The target was a glyoxalase/fosfomycin resistance/dioxygenase domain-containing protein from Alphaproteobacteria. Its site was a largely hydrophobic patch of β-strands bordered by arginine-bearing loops, and the binder was a 94-residue helical minibinder.

Target sequence: MRPFIPARNFTLSQEFYEALGFNVTVVAPRIATVVASDGKSGFLLQNFYQKDLAENLMMQIIVPDVDAWWAHIQSLSLPERFGVNAPKSPVAEAWGMRVAYVWDPSGVLWHIASKA

Starting binder: SDAAAAAFRFDSADDLLATGLRMLQLQAEHGDSLDPVVDFMVRSARAQGFKDSLTEDVILSAARRFLEENPGISEEDRRKIMAAAREFYRRLRS

This is the structural model for those sequences.
Amino acid sequence: MRPFIPARNFTLSQEFYEALGFNVTVVAPRIATVVASDGKSGFLLQNFYQKDLAENLMMQIIVPDVDAWWAHIQSLSLPERFGVNAPKSPVAEAWGMRVAYVWDPSGVLWHIASKA
Amino acid sequence: SDAAAAAFRFDSADDLLATGLRMLQLQAEHGDSLDPVVDFMVRSARAQGFKDSLTEDVILSAARRFLEENPGISEEDRRKIMAAAREFYRRLRS
Repeated sequence: MRPFIPARNFTLSQEFYEALGFNVTVVAPRIATVVASDGKSGFLLQNFYQKDLAENLMMQIIVPDVDAWWAHIQSLSLPERFGVNAPKSPVAEAWGMRVAYVWDPSGVLWHIASKA
Repeated sequence: SDAAAAAFRFDSADDLLATGLRMLQLQAEHGDSLDPVVDFMVRSARAQGFKDSLTEDVILSAARRFLEENPGISEEDRRKIMAAAREFYRRLRS
């Protein structure tokens, strides 16, 4: 089953995921595919928004090196460019995962996670 | 193109159907054309070799179950989604 990530502003969300390094392709007027650069992880972005849906949606992507992702994220000035909450640097969670926290422009929370 | 369709990988024919039906619903709810979704589904199914798994019965049964599970979909949109599912099968076989 594929997640359909809501977008308050469809174009802005496309730009956000492109900035993070995803390949974004609009395949229908209200739908884009979003694929990680390694081609292995993908989801759908929809031009549909409900505040409760977006703000209660939490997504996780497992990456080889969350610290490399964090360095990239810091270079993007996401709050200034996209009006999002300031991302949070990787912290160790129980059970050996390190997790950074990133909000998209619609309020969707992303866990960027790797093994500690 | 076939290369563009192959860029997004579905896990199975069932994944393609479930995803495609949700895409059709989204387009229908907003009065947008369903044809780009049908085209994407056909190209994806061909690129991933799902043609033999996607029989008419499999496609239409999936569409009917989807509509049963989503009772909020209007009668007009139900007709459009079923028509798109039939067109998906027709194009896949052509």

All structures and outcomes here were computed from models of the interface, not measured. Each step edited the best binder so far, called the incumbent.

## Step 1: Arg22Ile/Gln27Ile

In the binder's second helix, Arg22 lay against target Phe4, while Gln27 touched target Ala28 and hydrogen-bonded to the backbone of target Arg30. The variant looked like a worse binder than the incumbent in the prediction. Ile22 kept Phe4 and Ile27 met target Arg30 and Ile31, but the hydrogen bond and some packing elsewhere disappeared. Two β-branched residues may have suited this helix poorly.

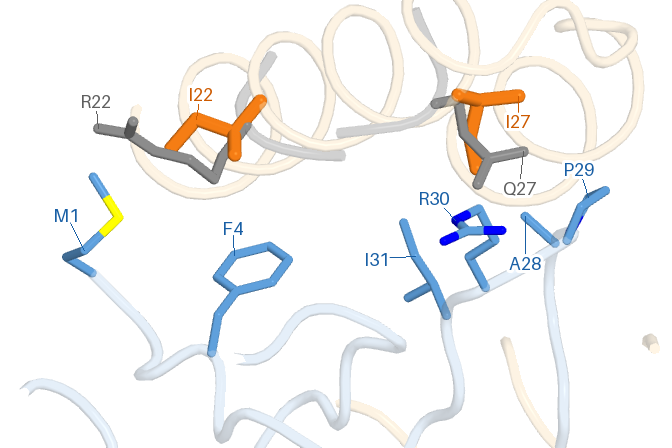
Gln27Ile and Arg22Ile, with old side chains gray, new ones orange, and target residues including Phe4, Arg30 and Ile31 blue. Each close-up shows one of several predicted models, with close polar atoms joined by dashes; a bond that most other predictions lack is treated as absent in the text.

## Step 2: Met23Ile/His30Phe

On the same helix, Met23 rested on target Phe4, Ile31 and Leu44, and His30 on target Arg30. One would expect this variant to bind more weakly than the incumbent. Phe30 added target Phe48, but Ile23 lost Leu44, perhaps for want of methionine's flexible reach.

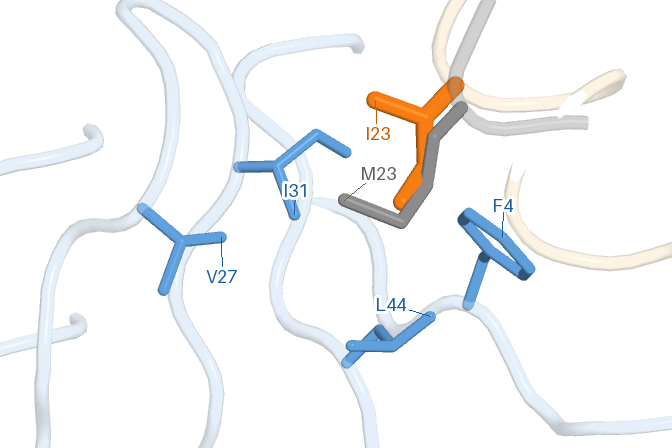
Met23Ile with target Phe4, Ile31 and Leu44.

## Step 3: Phe8Leu/Thr19Ile

The binder's loop residue Phe8 sat among target Arg2, Thr33, Val35, Gly42, Phe43 and Leu44, while Thr19 in helix 2 touched target Arg2, Phe4 and Leu44. Against the incumbent, the computed result was worse. Leu8 lost Phe43, Ile19 lost Leu44, and binder Asp11 lost its salt bridge to Arg2. Leucine may have covered the strands less fully than a flat ring.

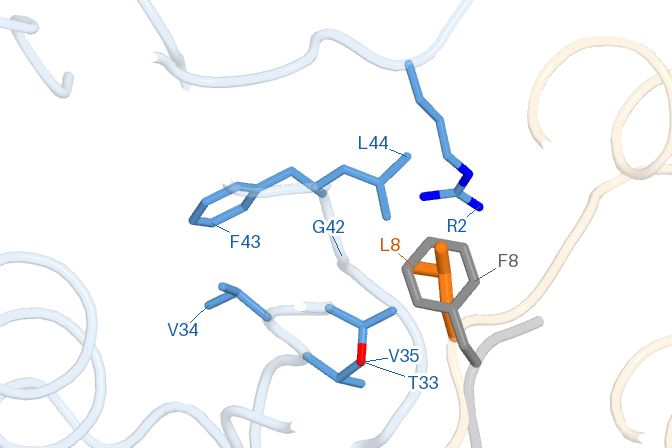
Phe8Leu with target Thr33, Val35, Phe43 and Leu44.

## Step 4: Arg9Gln/Pro36Asp

Binder Arg9, in the same loop as Phe8, made a backbone hydrogen bond to target Arg2, and Pro36 in helix 3 touched target Ala28. The modelled variant looked like neither a better nor a worse binder, so the incumbent stayed. Both contacts survived, and a bond made through the backbone need not depend on the side chain.

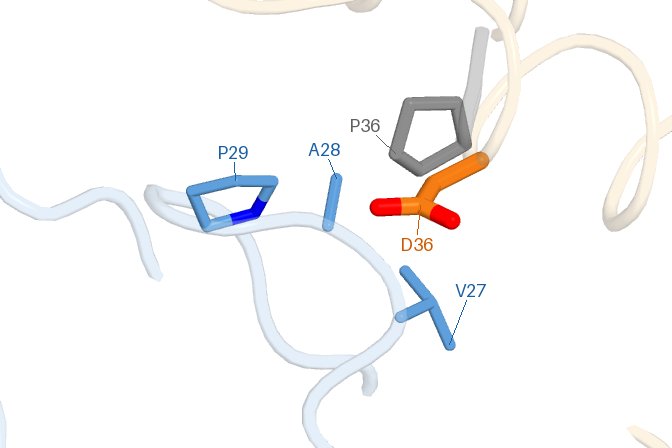
Pro36Asp with target Val27, Ala28 and Pro29.

## Step 5: Leu26Trp/Phe40Val

Leu26 in helix 2 contacted target Arg30, Ile31 and Gln46, and Phe40 in helix 3 covered target Val27 and Thr33. One would expect far weaker binding than the incumbent's. The binder could not be placed reliably, leaving no contacts to interpret. Tryptophan may have been too bulky, valine too small, or both.

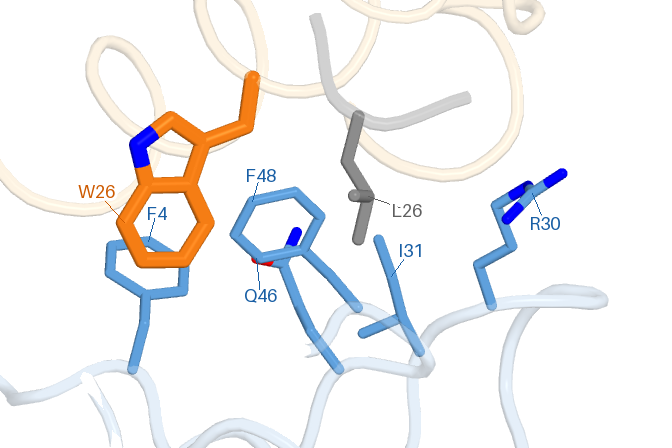
Leu26Trp with target Arg30, Ile31, Gln46 and Phe48.

## Step 6: Phe10Tyr/Phe40Met

The binder's loop residue Phe10 only grazed target Arg2, whereas Phe40 lay on target Val27 and Thr33. The prediction came out far worse than for the incumbent, with no dependable binding geometry. Losing Phe40 was common to this step and the previous one, suggesting that its ring mattered, though it was never edited alone.

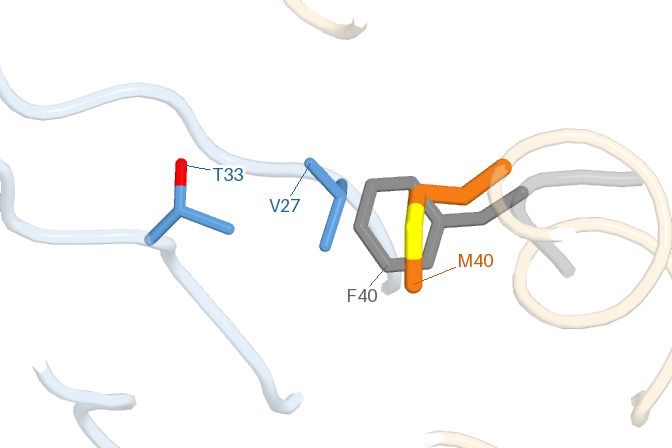
Phe40Met with target Val27 and Thr33.

## Step 7: Leu26Gly/Glu76Ser

Binder Leu26 touched target Arg30, Ile31 and Gln46, while Glu76 in helix 5 had no persistent target contact. The modelled variant looked about as good a binder as the incumbent, which was retained. Gly26 merely brushed Gln46, but binder Gln27 traded its hydrogen bond for contact with target Ile31, and binder His30 reached target Phe48. These neighbours may have compensated for the missing side chain.

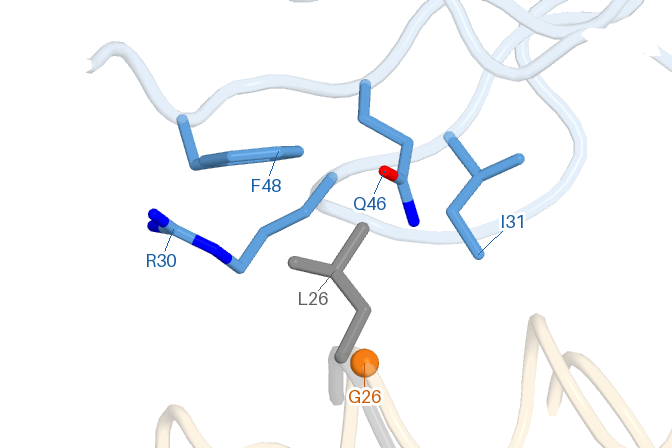
Leu26Gly with target Arg30, Ile31, Gln46 and Phe48.

## Step 8: Leu26Phe/Arg79Ala

Binder Leu26, lying against target Arg30, Ile31 and Gln46, was now edited along with Arg79, a helix 5 residue outside the interface. One would expect this variant to bind more tightly, and it became the incumbent.

Phe26 kept leucine's partners and added target Phe48, plausibly a favorable meeting of aromatic rings. Binder Phe10 also settled on target Arg2, and binder Asp15 and Ala18 engaged target Met1, although binder Gln27 lost its hydrogen bond. Ala79 stayed clear of the target, but an indirect contribution could not be excluded.

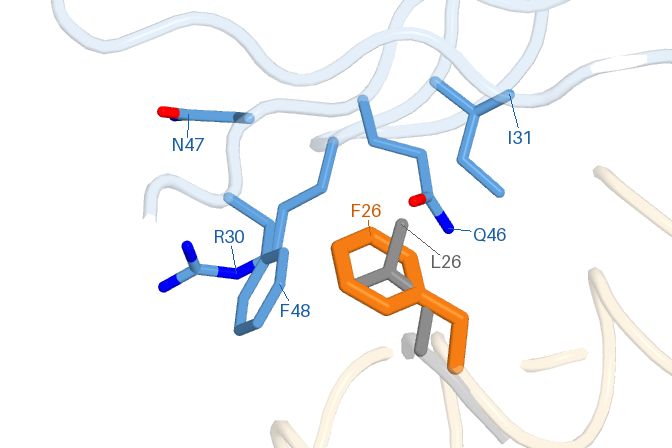
Leu26Phe with target Arg30, Ile31, Gln46 and Phe48.

## Step 9: Arg9Leu/Phe10Gln

Both of these binder loop residues engaged target Arg2, Arg9 by a backbone hydrogen bond and Phe10 by packing. Relative to the incumbent, the computed outcome was far worse, and no trustworthy arrangement of the complex emerged. Reversing the order of polar and hydrophobic side chains may have unsettled the loop carrying Phe8.

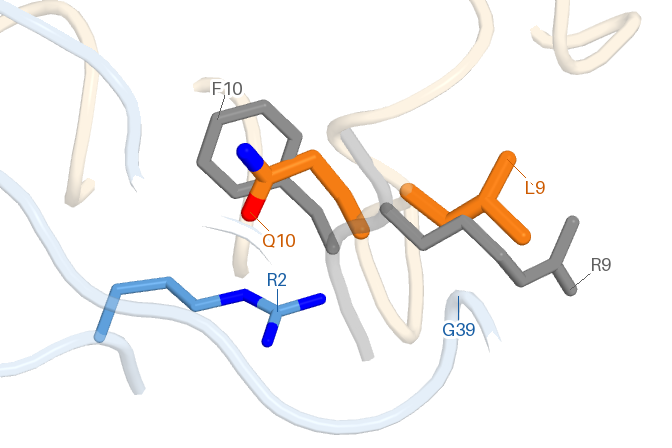
Arg9Leu and Phe10Gln with target Arg2 and Gly39.

## Step 10: Phe8Tyr/Asp11Ala

Binder Phe8 occupied the patch around target Val35 and Phe43, and nearby Asp11 formed a salt bridge with target Arg2. The variant looked like a worse binder than the incumbent in the model. Tyr8 kept all of phenylalanine's partners, but the bridge went, as did the contacts recently gained by binder Phe10, Asp15 and Ala18. The cost could have come from a hydroxyl on a nonpolar surface or from the lost charge.

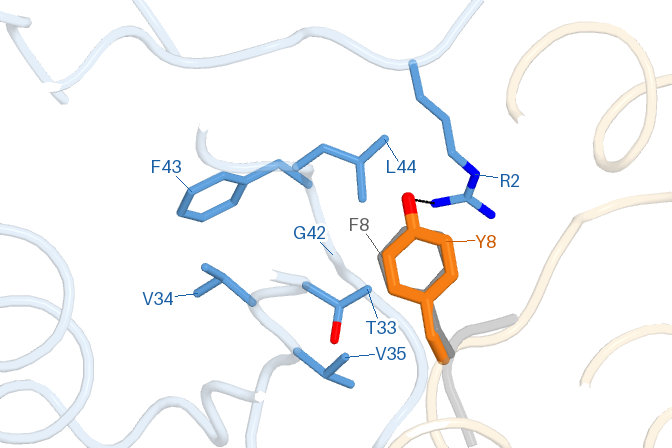
Phe8Tyr with target Arg2, Val35, Phe43 and Leu44.

## Step 11: Asp11Glu/Gln27Ser

Binder Asp11 paired with target Arg2, and Gln27 now leaned on target Ala28 and Ile31. One would expect tighter binding than the incumbent's, and both edits were carried forward.

Glu11 only skimmed Arg2, Ser27 hardly met Ile31, and the step 8 contacts of binder Phe10, Asp15 and Ala18 vanished. However, binder Arg22 gained a hydrogen bond to the backbone of target Arg2. Helix 2 may have seated more favorably, but the contacts did not fully explain the gain.

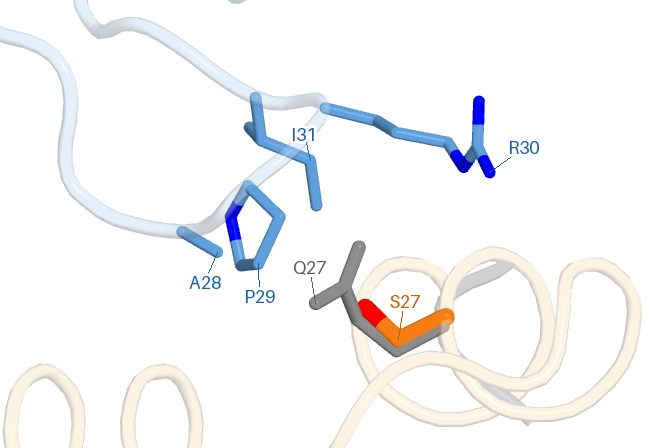
Gln27Ser with target Ala28, Arg30 and Ile31.

## Step 12: Arg9Gln/Pro36Ile

Binder Arg9 still held target Arg2 by a backbone hydrogen bond, and Pro36 sat on target Ala28. Set against the incumbent, the prediction was worse. Both contacts persisted and binder Thr19 picked up target Leu44, so the contacts offered no explanation. Gln9 had been tolerated in step 4, casting some suspicion on Ile36, albeit in a different background.

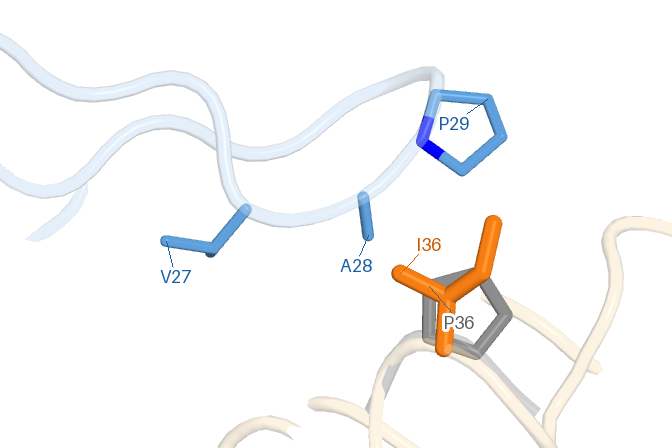
Pro36Ile with target Val27, Ala28 and Pro29.

## Step 13: Phe8Leu/Phe10Arg

Binder Phe8 covered the strands around target Thr33, Val35 and Leu44, while Phe10 scarcely reached target Arg2. The modelled variant looked like a poorer binder than the incumbent. The binder shifted, putting Leu8 against target Phe22, Gly42 and Ile61, and Arg10 near the likewise positive target Lys40. Binder Glu11 gained a salt bridge to Arg2, but binder Asp15 and Arg22 lost their bonds to it. A smaller anchor and charge repulsion were both plausible causes.

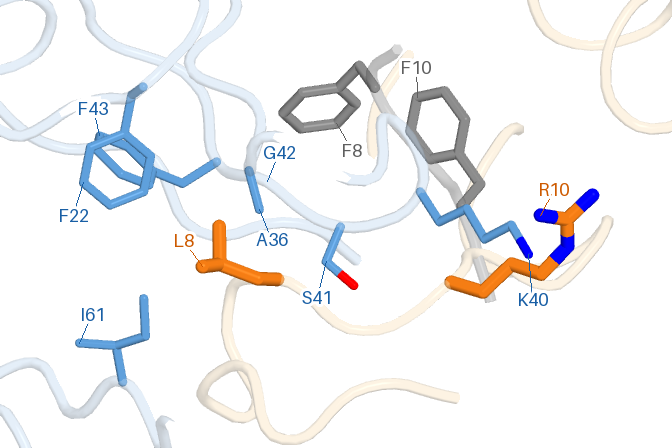
Phe8Leu and Phe10Arg, with the old binder laid onto the new pose, beside target Phe22, Lys40, Gly42 and Ile61.

## Step 14: His30Asn/Asp39Glu

Binder His30 touched target Arg30, while Asp39 in helix 3 made no lasting target contact. One would expect this variant to bind more tightly, and it took over as incumbent. Asn30 kept the same partner, Glu39 remained off the interface, and binder Thr19 gained contact with target Phe4. A subtle adjustment of the helices was possible, but neither edit could be credited alone.

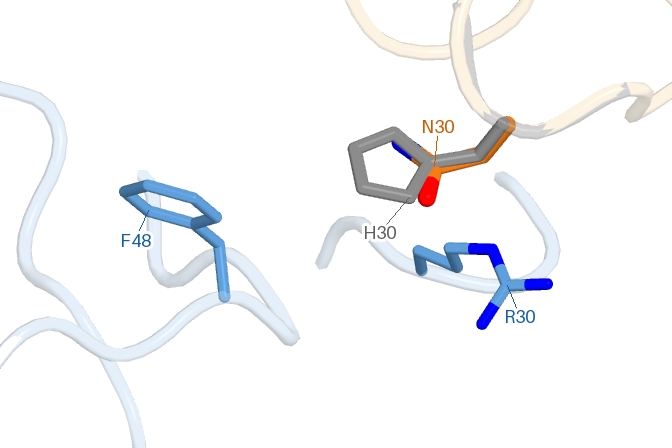
His30Asn with target Arg30 and Phe48.

## Step 15: Asp14Glu/Phe26Asn

In helix 2, Asp14 had no regular target partner, whereas Phe26 spanned target Arg30, Ile31, Gln46 and Phe48. The computed result fell far below the incumbent's. Glu14 found no partner either, and Asn26 retained only a glancing contact with Gln46. Lost aromatic packing seemed the likely cause. Glycine had been tolerated here, but it replaced leucine in an earlier binder whose Gln27 and His30 may have compensated.

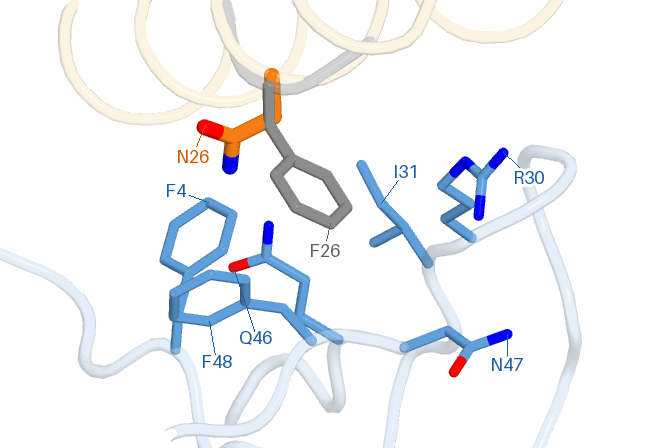
Phe26Asn with target Arg30, Ile31, Gln46 and Phe48.

## Step 16: Arg9Gly/Arg22Asn

Both binder arginines hydrogen-bonded to target Arg2, and Arg22 also lay along target Met1 and Phe4. In the prediction, the variant looked like a worse binder than the incumbent. Gly9 kept its backbone bond, but Asn22 retained only Phe4, which binder Thr19 no longer touched. Asparagine was probably too short to stand in for arginine, and glycine may have loosened the loop.

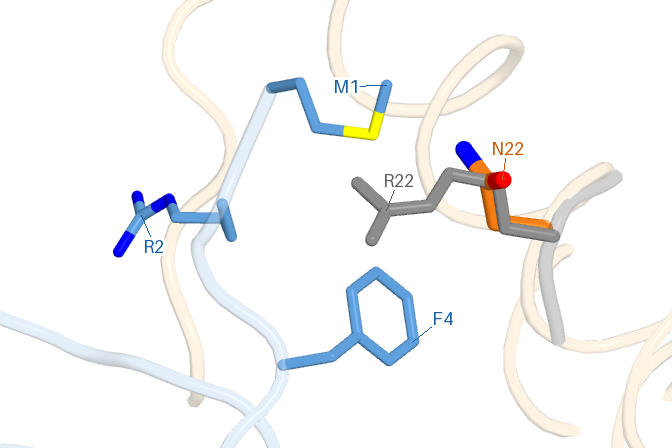
Arg22Asn with target Met1, Arg2 and Phe4.

## Step 17: Arg22His/Asn30Gly

Binder Arg22 contacted target Met1, Phe4 and the Arg2 backbone, while Asn30 rested on target Arg30. One would expect weaker binding than the incumbent's. His22 preserved the packing but not the hydrogen bond, and Gly30 nearly lost touch with Arg30. Either loss could have contributed.

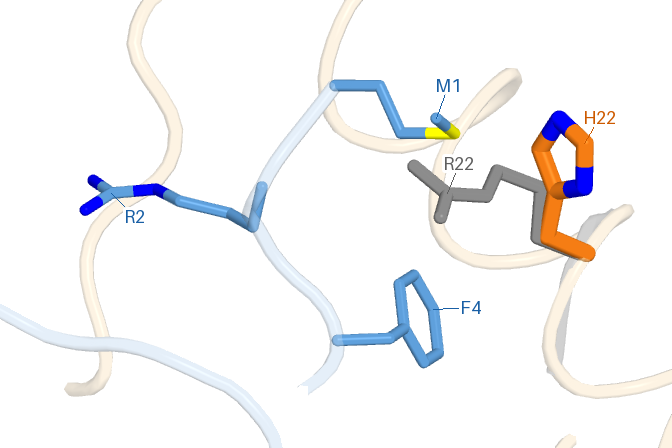
Arg22His with target Met1, Arg2 and Phe4.

## Step 18: Phe8Trp/Phe26Asp

Binder Phe8 sat on the patch around target Val35 and Leu44, and Phe26 on that around target Ile31 and Phe48. Compared with the incumbent, the variant was predicted to be far worse, and its position on the target was uncertain. Tryptophan may have crowded the first patch, while aspartate would be costly to desolvate against the second.

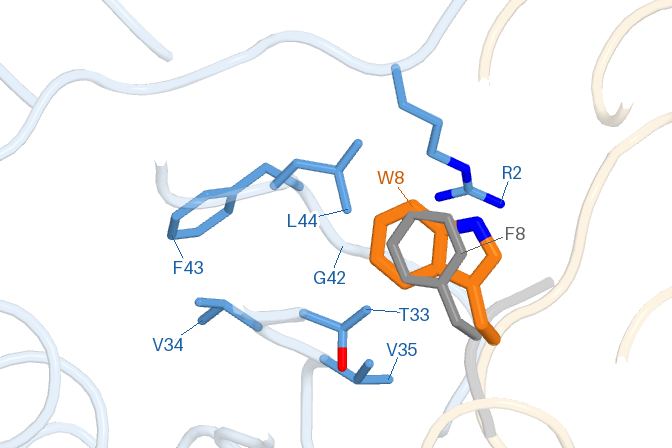
Phe8Trp with target Thr33, Val35, Phe43 and Leu44.

## Step 19: Arg9Tyr/Asn30Glu

Binder Arg9 made its backbone bond to target Arg2, and Asn30 touched target Arg30. The modelled variant looked like a worse binder than the incumbent. Tyr9 kept the bond and added target Lys40, and Glu30 formed a salt bridge with Arg30, so the contacts did not account for the decline. In general, exposed salt bridges can repay little of their desolvation cost.

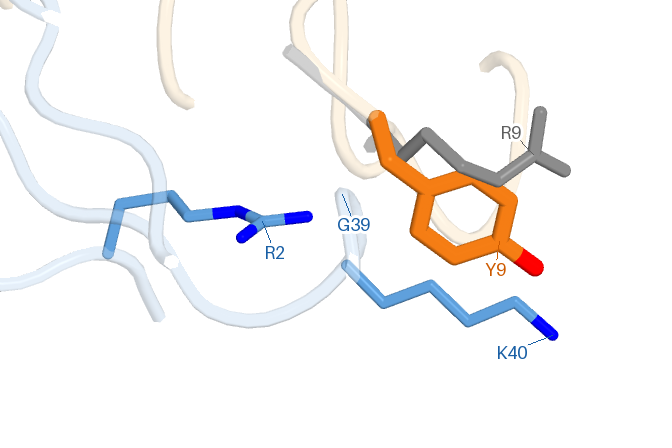
Arg9Tyr with target Arg2, Gly39 and Lys40.

## The overall best and its lessons

The step 14 design finished best and was predicted to bind far better than the start. It carried Asp11Glu/Leu26Phe/Gln27Ser/His30Asn/Asp39Glu/Arg79Ala, and its interface was modelled with confidence.

Final binder: SDAAAAAFRFESADDLLATGLRMLQFSAENGDSLDPVVEFMVRSARAQGFKDSLTEDVILSAARRFLEENPGISEEDRAKIMAAAREFYRRLRS

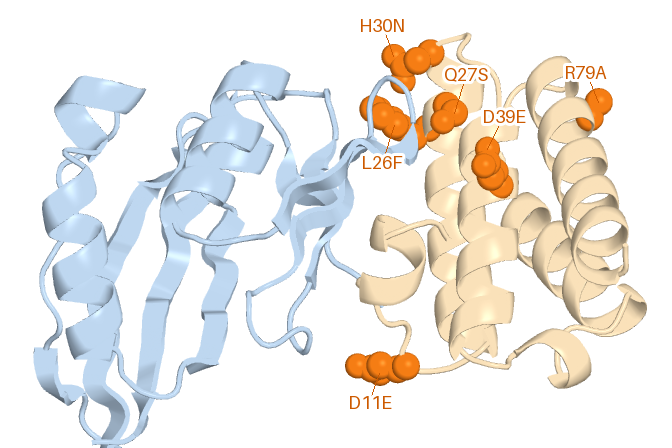
The final complex, with the target pale blue, the binder pale orange and side chains that differ from the start as orange spheres.

Because edits came in pairs, the preferences of single positions remained inferences. The predictions favored phenylalanine at three binder positions: Phe8 on the strands around target Val35, Phe43 and Leu44, Phe26 against target Ile31 and Phe48, and Phe40 over target Val27 and Thr33. They also favored a long, flexible hydrophobic residue, Met23, reaching target Phe4, Ile31 and Leu44.

Around that core, the favored binder engaged both of the site's arginines. It held target Arg2 with an Asp15 salt bridge, a backbone hydrogen bond from position 9 and the long side chain of Arg22. It met target Arg30 with an Asp32 salt bridge and a neutral Asn30, and kept a small serine nearby at 27.

The predictions disfavored variants that resized or hydroxylated binder Phe8, replaced Phe10 or Phe40, shortened Arg22, or put a small polar or acidic residue at 26. Extra contacts at the rim did not by themselves improve predicted binding, which was best with the phenylalanines in place and the bonds to target Arg2 from positions 9, 15 and 22 intact.